Designing a nanobody against a helix-turn-helix protein from Erysipelotrichales

The starting design is a nanobody of 126 residues, modelled resting mainly through its CDR3 loop on a helix-turn-helix domain containing protein from Erysipelotrichales.

Target sequence: MSKTNKIKSLLALKGVKSVDYTYALGLSRPQALNTKYSRDAFSGDDLIRLAELTGTRLAFIDPRTREPLVLFEADDVKPKDTDD

Starting nanobody: QVQLVESGGGSVQAGGSLRLSCAASGNISDMVFLGWFRQAPGKEREGVAALFTSDGDLYYADSVKGRFTVSLDNAKNTVYLQMNSLKPEDTALYYCAALAQDSYDDDDALDVEIYWGQGTQVTVSA

Structure prediction before any mutation:
Amino acid sequence: MSKTNKIKSLLALKGVKSVDYTYALGLSRPQALNTKYSRDAFSGDDLIRLAELTGTRLAFIDPRTREPLVLFEADDVKPKDTDD
Amino acid sequence: QVQLVESGGGSVQAGGSLRLSCAASGNISDMVFLGWFRQAPGKEREGVAALFTSDGDLYYADSVKGRFTVSLDNAKNTVYLQMNSLKPEDTALYYCAALAQDSYDDDDALDVEIYWGQGTQVTVSA
């Protein structure tokens, strides 16, 4: 299953629309998100923003214990850094 | 379209058990997940348990971990929720929920939707 399908599944499970994910990614129109969907092109920052939007956390989890080892936060998303 | 038929709800005393069933139309391999949500009076609908069909991963809400078990019978296209050690706070309308794989085939659709059953009442008395 692609990242796109997993993302759409999480959105549906949490009652969140792709329009809201579009704006959480800083995109101006849903067509820009649809392009990312069709290319399956999602960065770690995109997934962190998805987690924030859906009230979940992006994490690396120990597969044996199912406990989170490393969690990502909204503050981990890199701000636009084109000037410095 | 996916059709979902729940059964197995009822009344039980605290500490008791119930098993819910949900028969899904179509082939289970055509589903992304199958599972259960519940809605208590005056509360939002919440996810309880789900099974992701491609890899068998399971989801459980923290409030039911260790007490509820979701399972799948592929031959019958039926997902089950075994509810043990029931508490009065488990009282709710329980909905079968499905996300179908064919929802991704429309490249013009940005969102996929969960299909809902009509719900089955579970009442747990003290």

Numbering runs sequentially along each chain and follows no antibody scheme. The binder's Phe33, Phe37 and Ile114 gather around the target's Leu13, while its Leu110 lies against the target's Pro30, Asn34 and Tyr37, and its Asp111 hydrogen-bonds to the target's Ser18. Every structure and every shift in binding described here comes from a computational model, and none has been measured. Each candidate is compared with its parent, the best design up to that point.

1. What happens with isoleucine in place of Leu99, a CDR3 residue that rests against the target's Ser9? The change is predicted to be neutral, and the parent stays. Isoleucine keeps the same contact, probably because it offers the same amount of hydrocarbon, only branched differently.

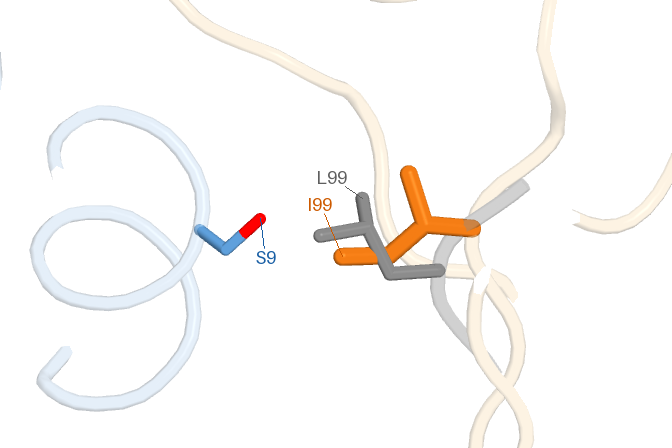
Isoleucine in place of Leu99 beside the target's Ser9, with the old side chain gray, the new one orange and the target's residues blue. Each close-up shows one of several predicted models, with close polar atoms joined by dashes; the text follows the consensus of the predictions, so the two can differ.

2. How does the binder fare with glutamate in place of Ser54 and histidine in place of Tyr104? Ser54, in CDR2, has no lasting contact, whereas Tyr104, in CDR3, touches the target's Asn5 and Lys8 and hydrogen-bonds to its Ser9. This candidate comes out ahead in the prediction and becomes the parent. Glu54 reaches the target's Met1 and hydrogen-bonds to its backbone, while His104 makes no steady contact. The pose shifts, bringing the binder's Val32, Phe33 and Phe37 against the target's Asn5, Ser9 and Ala12 respectively. The longer reach of glutamate may help, though the two changes cannot be separated.

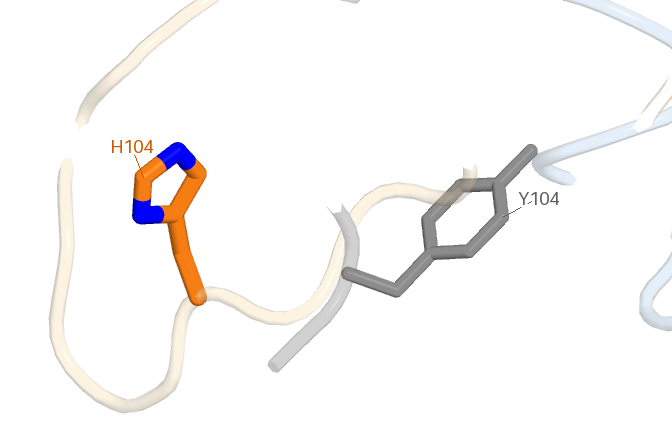
Histidine in place of Tyr104, with the old binder laid onto the new pose and no target residue near enough to draw.

3. What about asparagine in place of Phe33 and arginine in place of Leu99? Both old residues touch the target's Ser9, and Phe33, in CDR1, also covers its Leu13. The pair is predicted to be strongly deleterious and is dropped. The model cannot place this binder reliably. Losing a ring over a greasy leucine could be responsible, as could adding a positive charge near the target's Lys8.

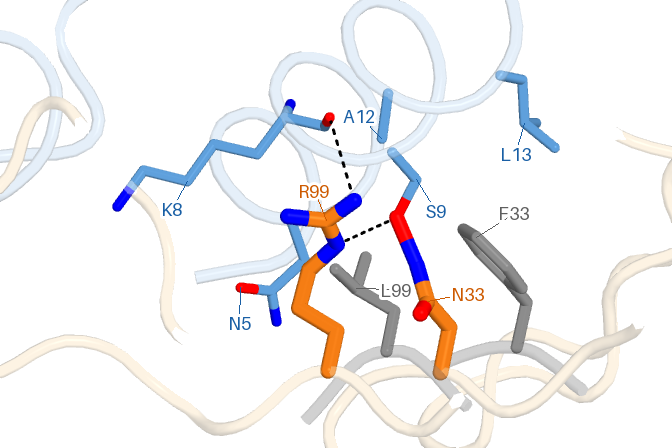
Arginine in place of Leu99 and asparagine in place of Phe33, with the target's Asn5, Lys8, Ser9, Ala12 and Leu13.

4. What does serine in place of Tyr59 do, given that this CDR2 tyrosine leans on the target's Leu13? The candidate is expected to be a weaker binder, so tyrosine stays. Ser59 loses the contact and the pose moves. New interactions, including a salt bridge from the binder's Asp57 to the target's Lys6, come at the expense of contacts made by the binder's Val32, Phe33 and Phe37. The ring seems to help hold the binder in position.

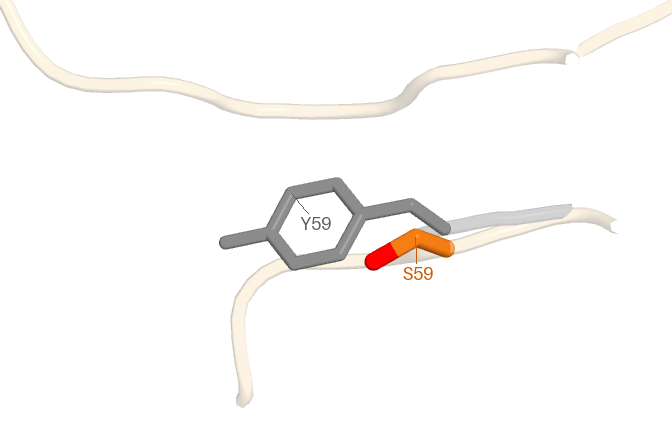
Serine in place of Tyr59, with the old binder laid onto the new pose and no target residue close enough to show.

5. Ile114, in CDR3, now only grazes the target's Ala12, so what follows from alanine in place of Ile114? The result is a far poorer predicted binder, and the parent is kept. No dependable pose emerges. So faint a contact does not explain this, though isoleucine may support the loop from within the nanobody.

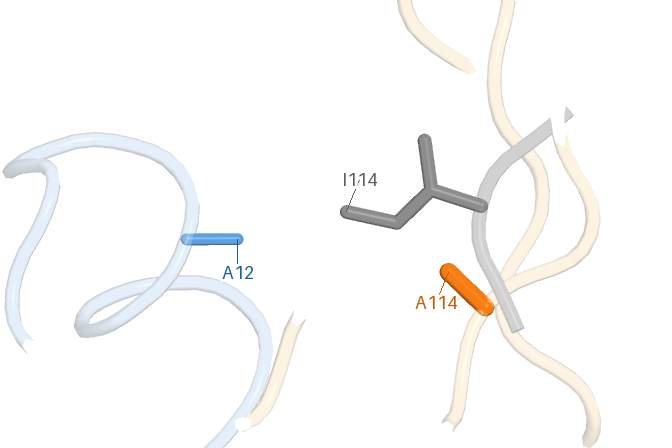
Alanine in place of Ile114, next to the target's Ala12.

6. Where do we land with isoleucine in place of Val32, tyrosine in place of Asp55 and serine in place of Asp57? Val32, in CDR1, touches the target's Met1 and Asn5; in CDR2, Asp55 just brushes the target's Lys6 and Asp57 has no regular partner. The candidate comes out far behind in the prediction and is set aside. Its placement is too uncertain to read contacts from. Crowding at position 32 or the removal of negative charge near a lysine might each contribute.

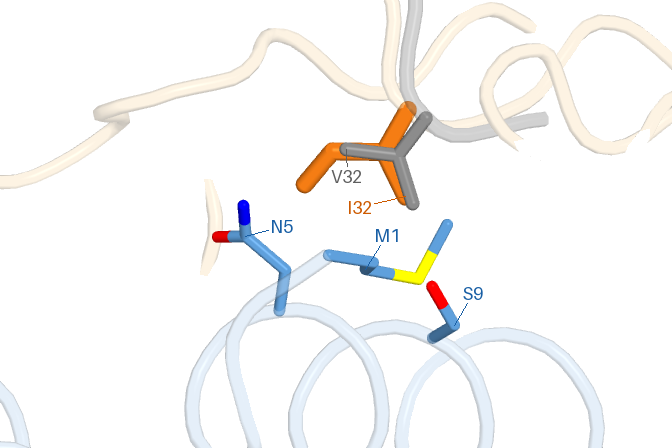
Isoleucine in place of Val32, with the target's Met1, Asn5 and Ser9.

7. How does valine in place of Tyr59 compare, offering a small hydrophobic group where the ring meets the target's Leu13? This change is predicted to be strongly deleterious, and the parent stands. The model finds no convincing arrangement for the complex. Taken with the serine result, this suggests that the position needs the reach or flat face of a ring, beyond simple greasiness.

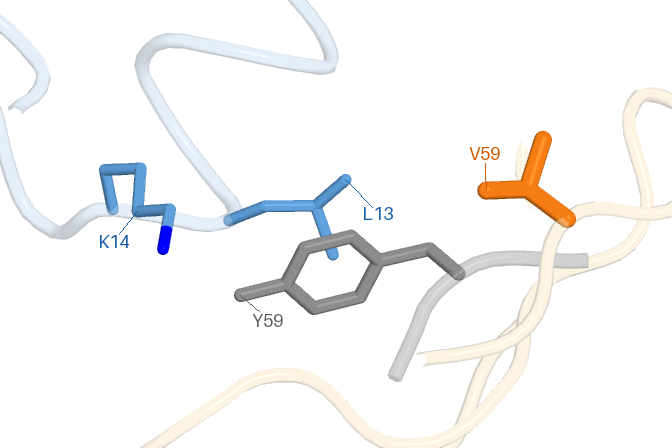
Valine in place of Tyr59, near the target's Leu13 and Lys14.

8. What comes of serine in place of Leu99, tyrosine in place of Asp102 and phenylalanine in place of His104, all in CDR3? Leu99 touches the target's Ser9, Asp102 forms a salt bridge with its Lys8, and His104 has no settled contact. The candidate is expected to be a much stronger binder, and all three changes pass into the new parent. Tyr102 lies against the target's Thr4, Tyr37 and Ser38 and makes a backbone hydrogen bond to its Asn5. Phe104 also meets that Ser38, while Ser99 only skims the target's Ser9. The binder's Leu110 gains a backbone hydrogen bond to the target's Lys8. The added aromatic surface plausibly outweighs the lost salt bridge, but this candidate cannot divide the credit.

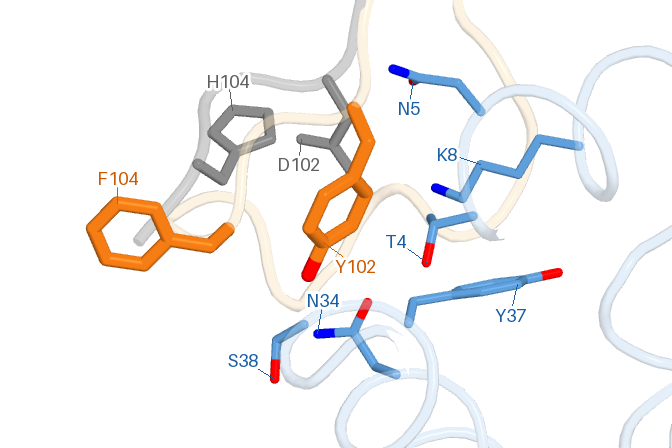
Tyrosine in place of Asp102 and phenylalanine in place of His104, with the target's Thr4, Asn5, Lys8, Asn34, Tyr37 and Ser38.

9. What is the effect of isoleucine in place of Thr53, a CDR2 residue with no consistent target contact? The change is predicted to be beneficial, and this candidate takes over as the parent. Ile53 has no consistent contact either, so the contacts do not explain the gain. An influence on the shape of CDR2 is one possibility.

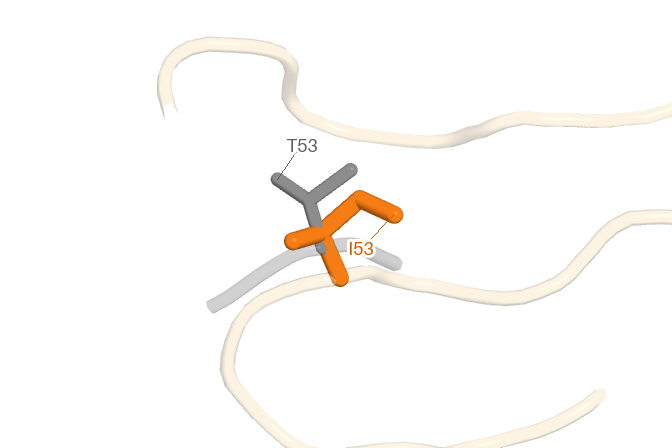
Isoleucine in place of Thr53, with no target residue near enough to draw.

10. With Tyr59 now touching both Leu13 and Lys14 of the target, how does glutamine in place of Tyr59 perform? It falls far behind in the prediction, and tyrosine is retained. The binder has no trustworthy pose. Glutamine offers length and hydrogen bonding, but like serine and valine it lacks a broad ring, which is probably what this surface favors.

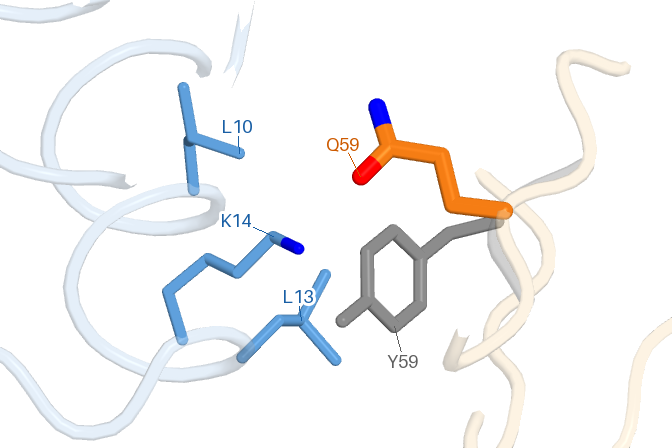
Glutamine in place of Tyr59, laid onto the earlier design's pose, with the target's Leu10, Leu13 and Lys14.

11. What do we see with glycine in place of Tyr102, which spans the target's Thr4, Tyr37 and Ser38 and bonds through its backbone to the target's Asn5? The candidate is a poorer predicted binder and is not kept. Gly102 holds no steady contact. The binder's Gln101 picks up a hydrogen bond to the target's Asn5, but its Ala109 and Leu110 lose their backbone bonds to the target's Lys8. This single change suggests that tyrosine both covers surface and steadies the loop, although glycine's own flexibility may add to the loss.

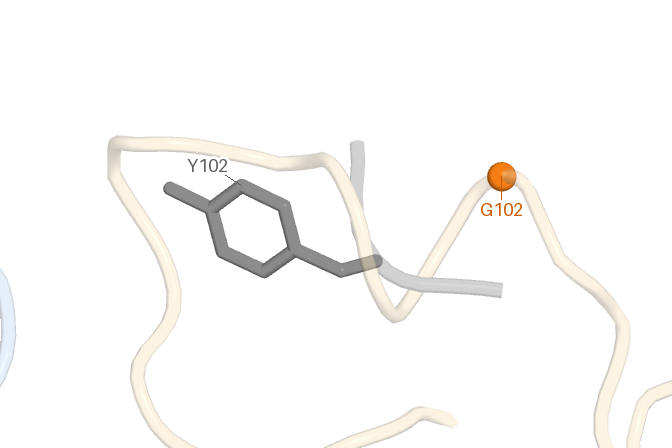
Glycine in place of Tyr102, with the old binder laid onto the new pose and no target residue within drawing range.

12. How does CDR3 take isoleucine in place of Gln101, proline in place of Asp108 and proline in place of Val112? Gln101 rests on the target's Asn5 and Val112 on its Lys8, while Asp108 has no stable partner. Together the changes are predicted to be strongly deleterious, and none is adopted. Pro108 reaches the target's Asn34 and Pro112 its Lys8 and Ala12, but Ile101 hardly meets Asn5 on the target. The binder's Tyr102 loses the target's Tyr37, and its Leu110 loses the backbone bond to the target's Lys8, so the loop may be distorted.

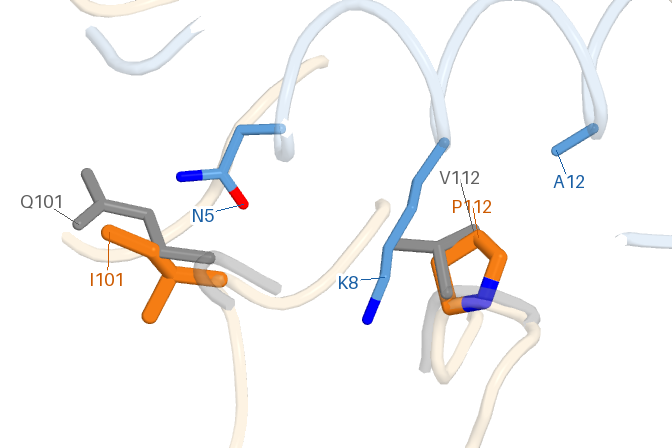
Proline in place of Val112 and isoleucine in place of Gln101, with the target's Asn5, Lys8 and Ala12.

13. And what of just isoleucine in place of Gln101 and proline in place of Val112, the residues on the target's Asn5 and Lys8? This candidate is expected to be a much weaker binder than the parent, which stays. Pro112 still touches the target's Lys8, but Ile101 makes only glancing contact with its Asn5, and the binder's Tyr102 slips off the target's Ser38. The large loss evidently does not require Pro108. A branched hydrocarbon may be a poor partner for a polar asparagine.

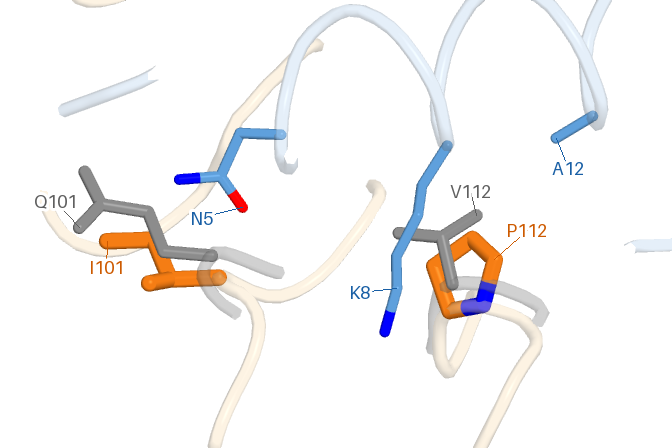
Proline in place of Val112 and isoleucine in place of Gln101, beside the target's Asn5, Lys8 and Ala12.

14. What results from phenylalanine in place of Met31 together with proline in place of Val112? Met31, in CDR1, has no persistent contact, and Val112 lies along the target's Lys8. The candidate comes out behind in the prediction, leaving the parent in place. Phe31 finds no partner, and Pro112 sits on the target's Ala12. The binder's Tyr102 leaves the target's Thr4 and Tyr37 for its Lys8 and Ser9, a relocation that may account for the loss, whichever change drives it.

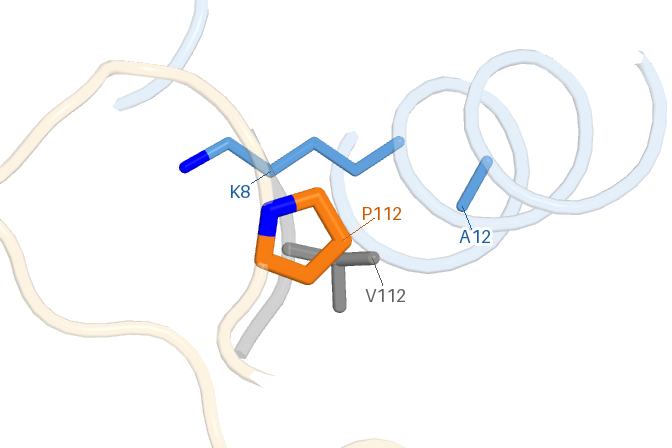
Proline in place of Val112, with the target's Lys8 and Ala12.

15. What should we expect from isoleucine in place of Gln101, proline in place of Asp108 and glycine in place of Leu110? Gln101 touches the target's Asn5, and Asp108 has no fixed partner. Leu110 nestles among the target's Ser18, Pro30, Asn34 and Tyr37, with backbone hydrogen bonds to its Lys8 and Ser18. This is a far poorer predicted binder, and it is discarded. Gly110 keeps those bonds but none of the side-chain packing. Pro108 gains a backbone bond to the target's Asn34, while Ile101 scarcely reaches its Asn5. Emptying the leucine's niche is a plausible cost, though it cannot be separated from the other changes.

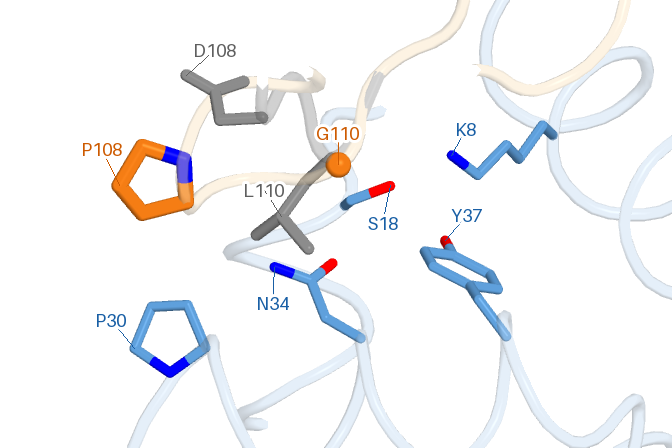
Glycine in place of Leu110 and proline in place of Asp108, with the target's Lys8, Ser18, Pro30, Asn34 and Tyr37.

16. How do threonine in place of Leu58, isoleucine in place of Gln101 and threonine in place of Ala109 work together? Leu58, in CDR2, has no sustained contact, Gln101 meets the target's Asn5, and the backbone of Ala109 bonds to the target's Lys8. The set is predicted to be strongly deleterious, so the parent continues. The model settles on no reliable complex. Ile101 is again a suspect, though a branched threonine at 109 could also disturb the backbone near the target's lysine.

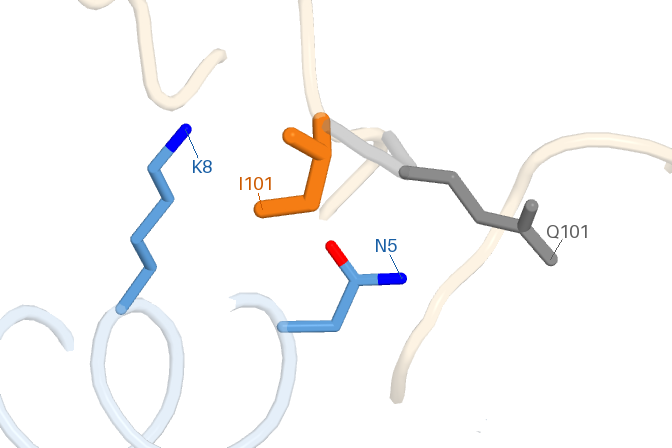
Isoleucine in place of Gln101, with the target's Asn5 and Lys8.

17. What about methionine in place of Ser99, which lightly touches the target's Ser9, with proline in place of Val112, which rests on its Lys8? The candidate comes out about level in the prediction, and the parent is unchanged. Met99 reaches both of those target residues, while Pro112 only brushes the target's Lys8 and Ala12. A gain and a loss may cancel, or both may be minor. Either way, Pro112 can be tolerated, which points more suspicion at Ile101 in the earlier combinations.

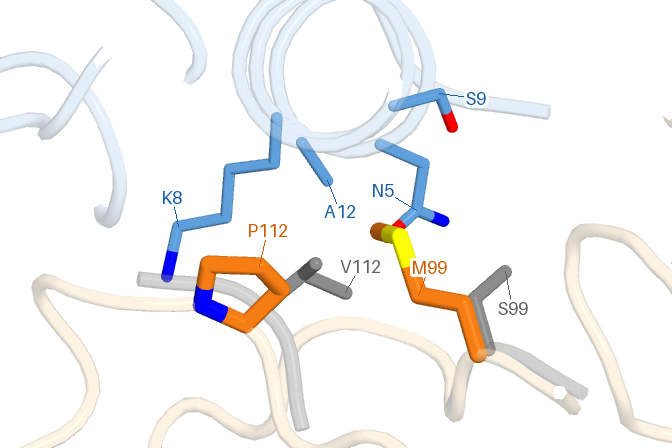
Methionine in place of Ser99 and proline in place of Val112, with the target's Asn5, Lys8, Ser9 and Ala12.

18. What happens with isoleucine in place of Gln101, glycine in place of Leu110 and proline in place of Val112? Gln101 touches the target's Asn5, Val112 touches its Lys8, and Leu110 fills the niche by its Pro30, Asn34 and Tyr37 while bonding to its Lys8 and Ser18. The candidate is expected to be a much weaker binder and is not carried forward. Gly110 retains only the backbone bond to the target's Lys8, Ile101 makes little contact with its Asn5, and Pro112 meets its Lys8 and Ala12. The lost packing probably hurts, but the other two changes already fared very poorly with leucine present.

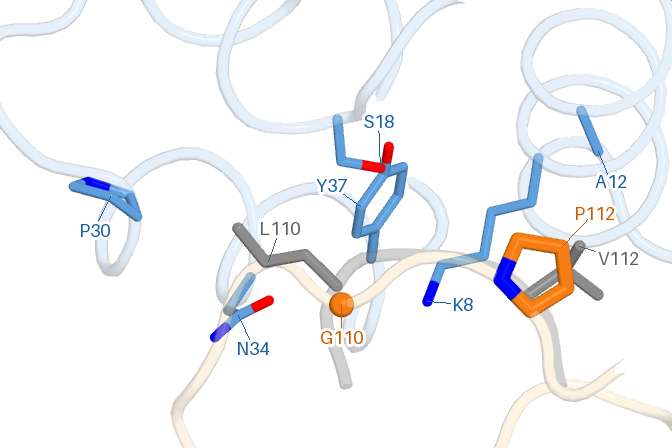
Glycine in place of Leu110 and proline in place of Val112, with the target's Lys8, Ala12, Ser18, Pro30, Asn34 and Tyr37.

The best design overall is candidate 9, which differs from the start by Ile53, Glu54, Ser99, Tyr102 and Phe104. It is a far better predicted binder than the starting nanobody, and its interface is modelled with confidence.

Final nanobody: QVQLVESGGGSVQAGGSLRLSCAASGNISDMVFLGWFRQAPGKEREGVAALFIEDGDLYYADSVKGRFTVSLDNAKNTVYLQMNSLKPEDTALYYCAASAQYSFDDDDALDVEIYWGQGTQVTVSA

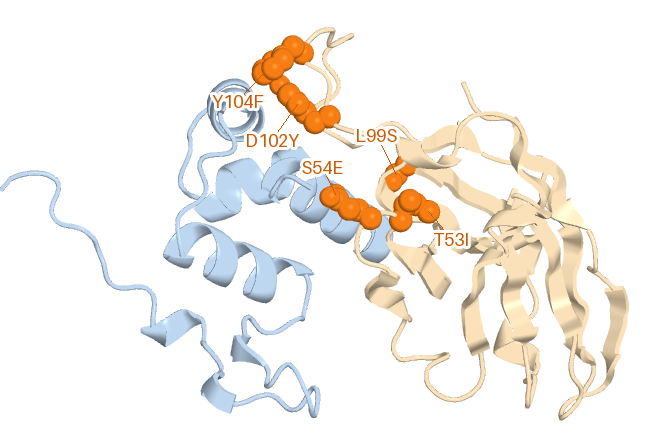
The whole final complex, with the target pale blue, the binder pale orange and the side chains that differ from the start as orange spheres.

So what does this target want? The predictions favor aromatic cover over its Leu13, supplied by the binder's Phe33, Phe37, Phe52 and Tyr59, and no substitute tried at position 59 matches tyrosine. They also favor a ring at binder position 102, against the target's Thr4, Tyr37 and Ser38, with Phe104 alongside. The binder's Leu110 supplies hydrophobic bulk by the target's Pro30, Asn34 and Tyr37, while the stretch from Ala109 to Asp111 hydrogen-bonds to the target's Lys8 and Ser18.

At the edge, the favored design uses acidic side chains, with Glu54 reaching the target's Met1 and Asp55 pairing with its Lys6. The predictions also prefer isoleucine at binder positions 53 and 114, despite little direct contact, and they tolerate several uncharged residues at 99.

They argue against trimming the binder's Tyr59, Tyr102 or Ile114. With less certainty, because these changes only ever come in company, they also argue against isoleucine in place of the polar Gln101, glycine in place of Leu110, and asparagine at 33 paired with arginine at 99.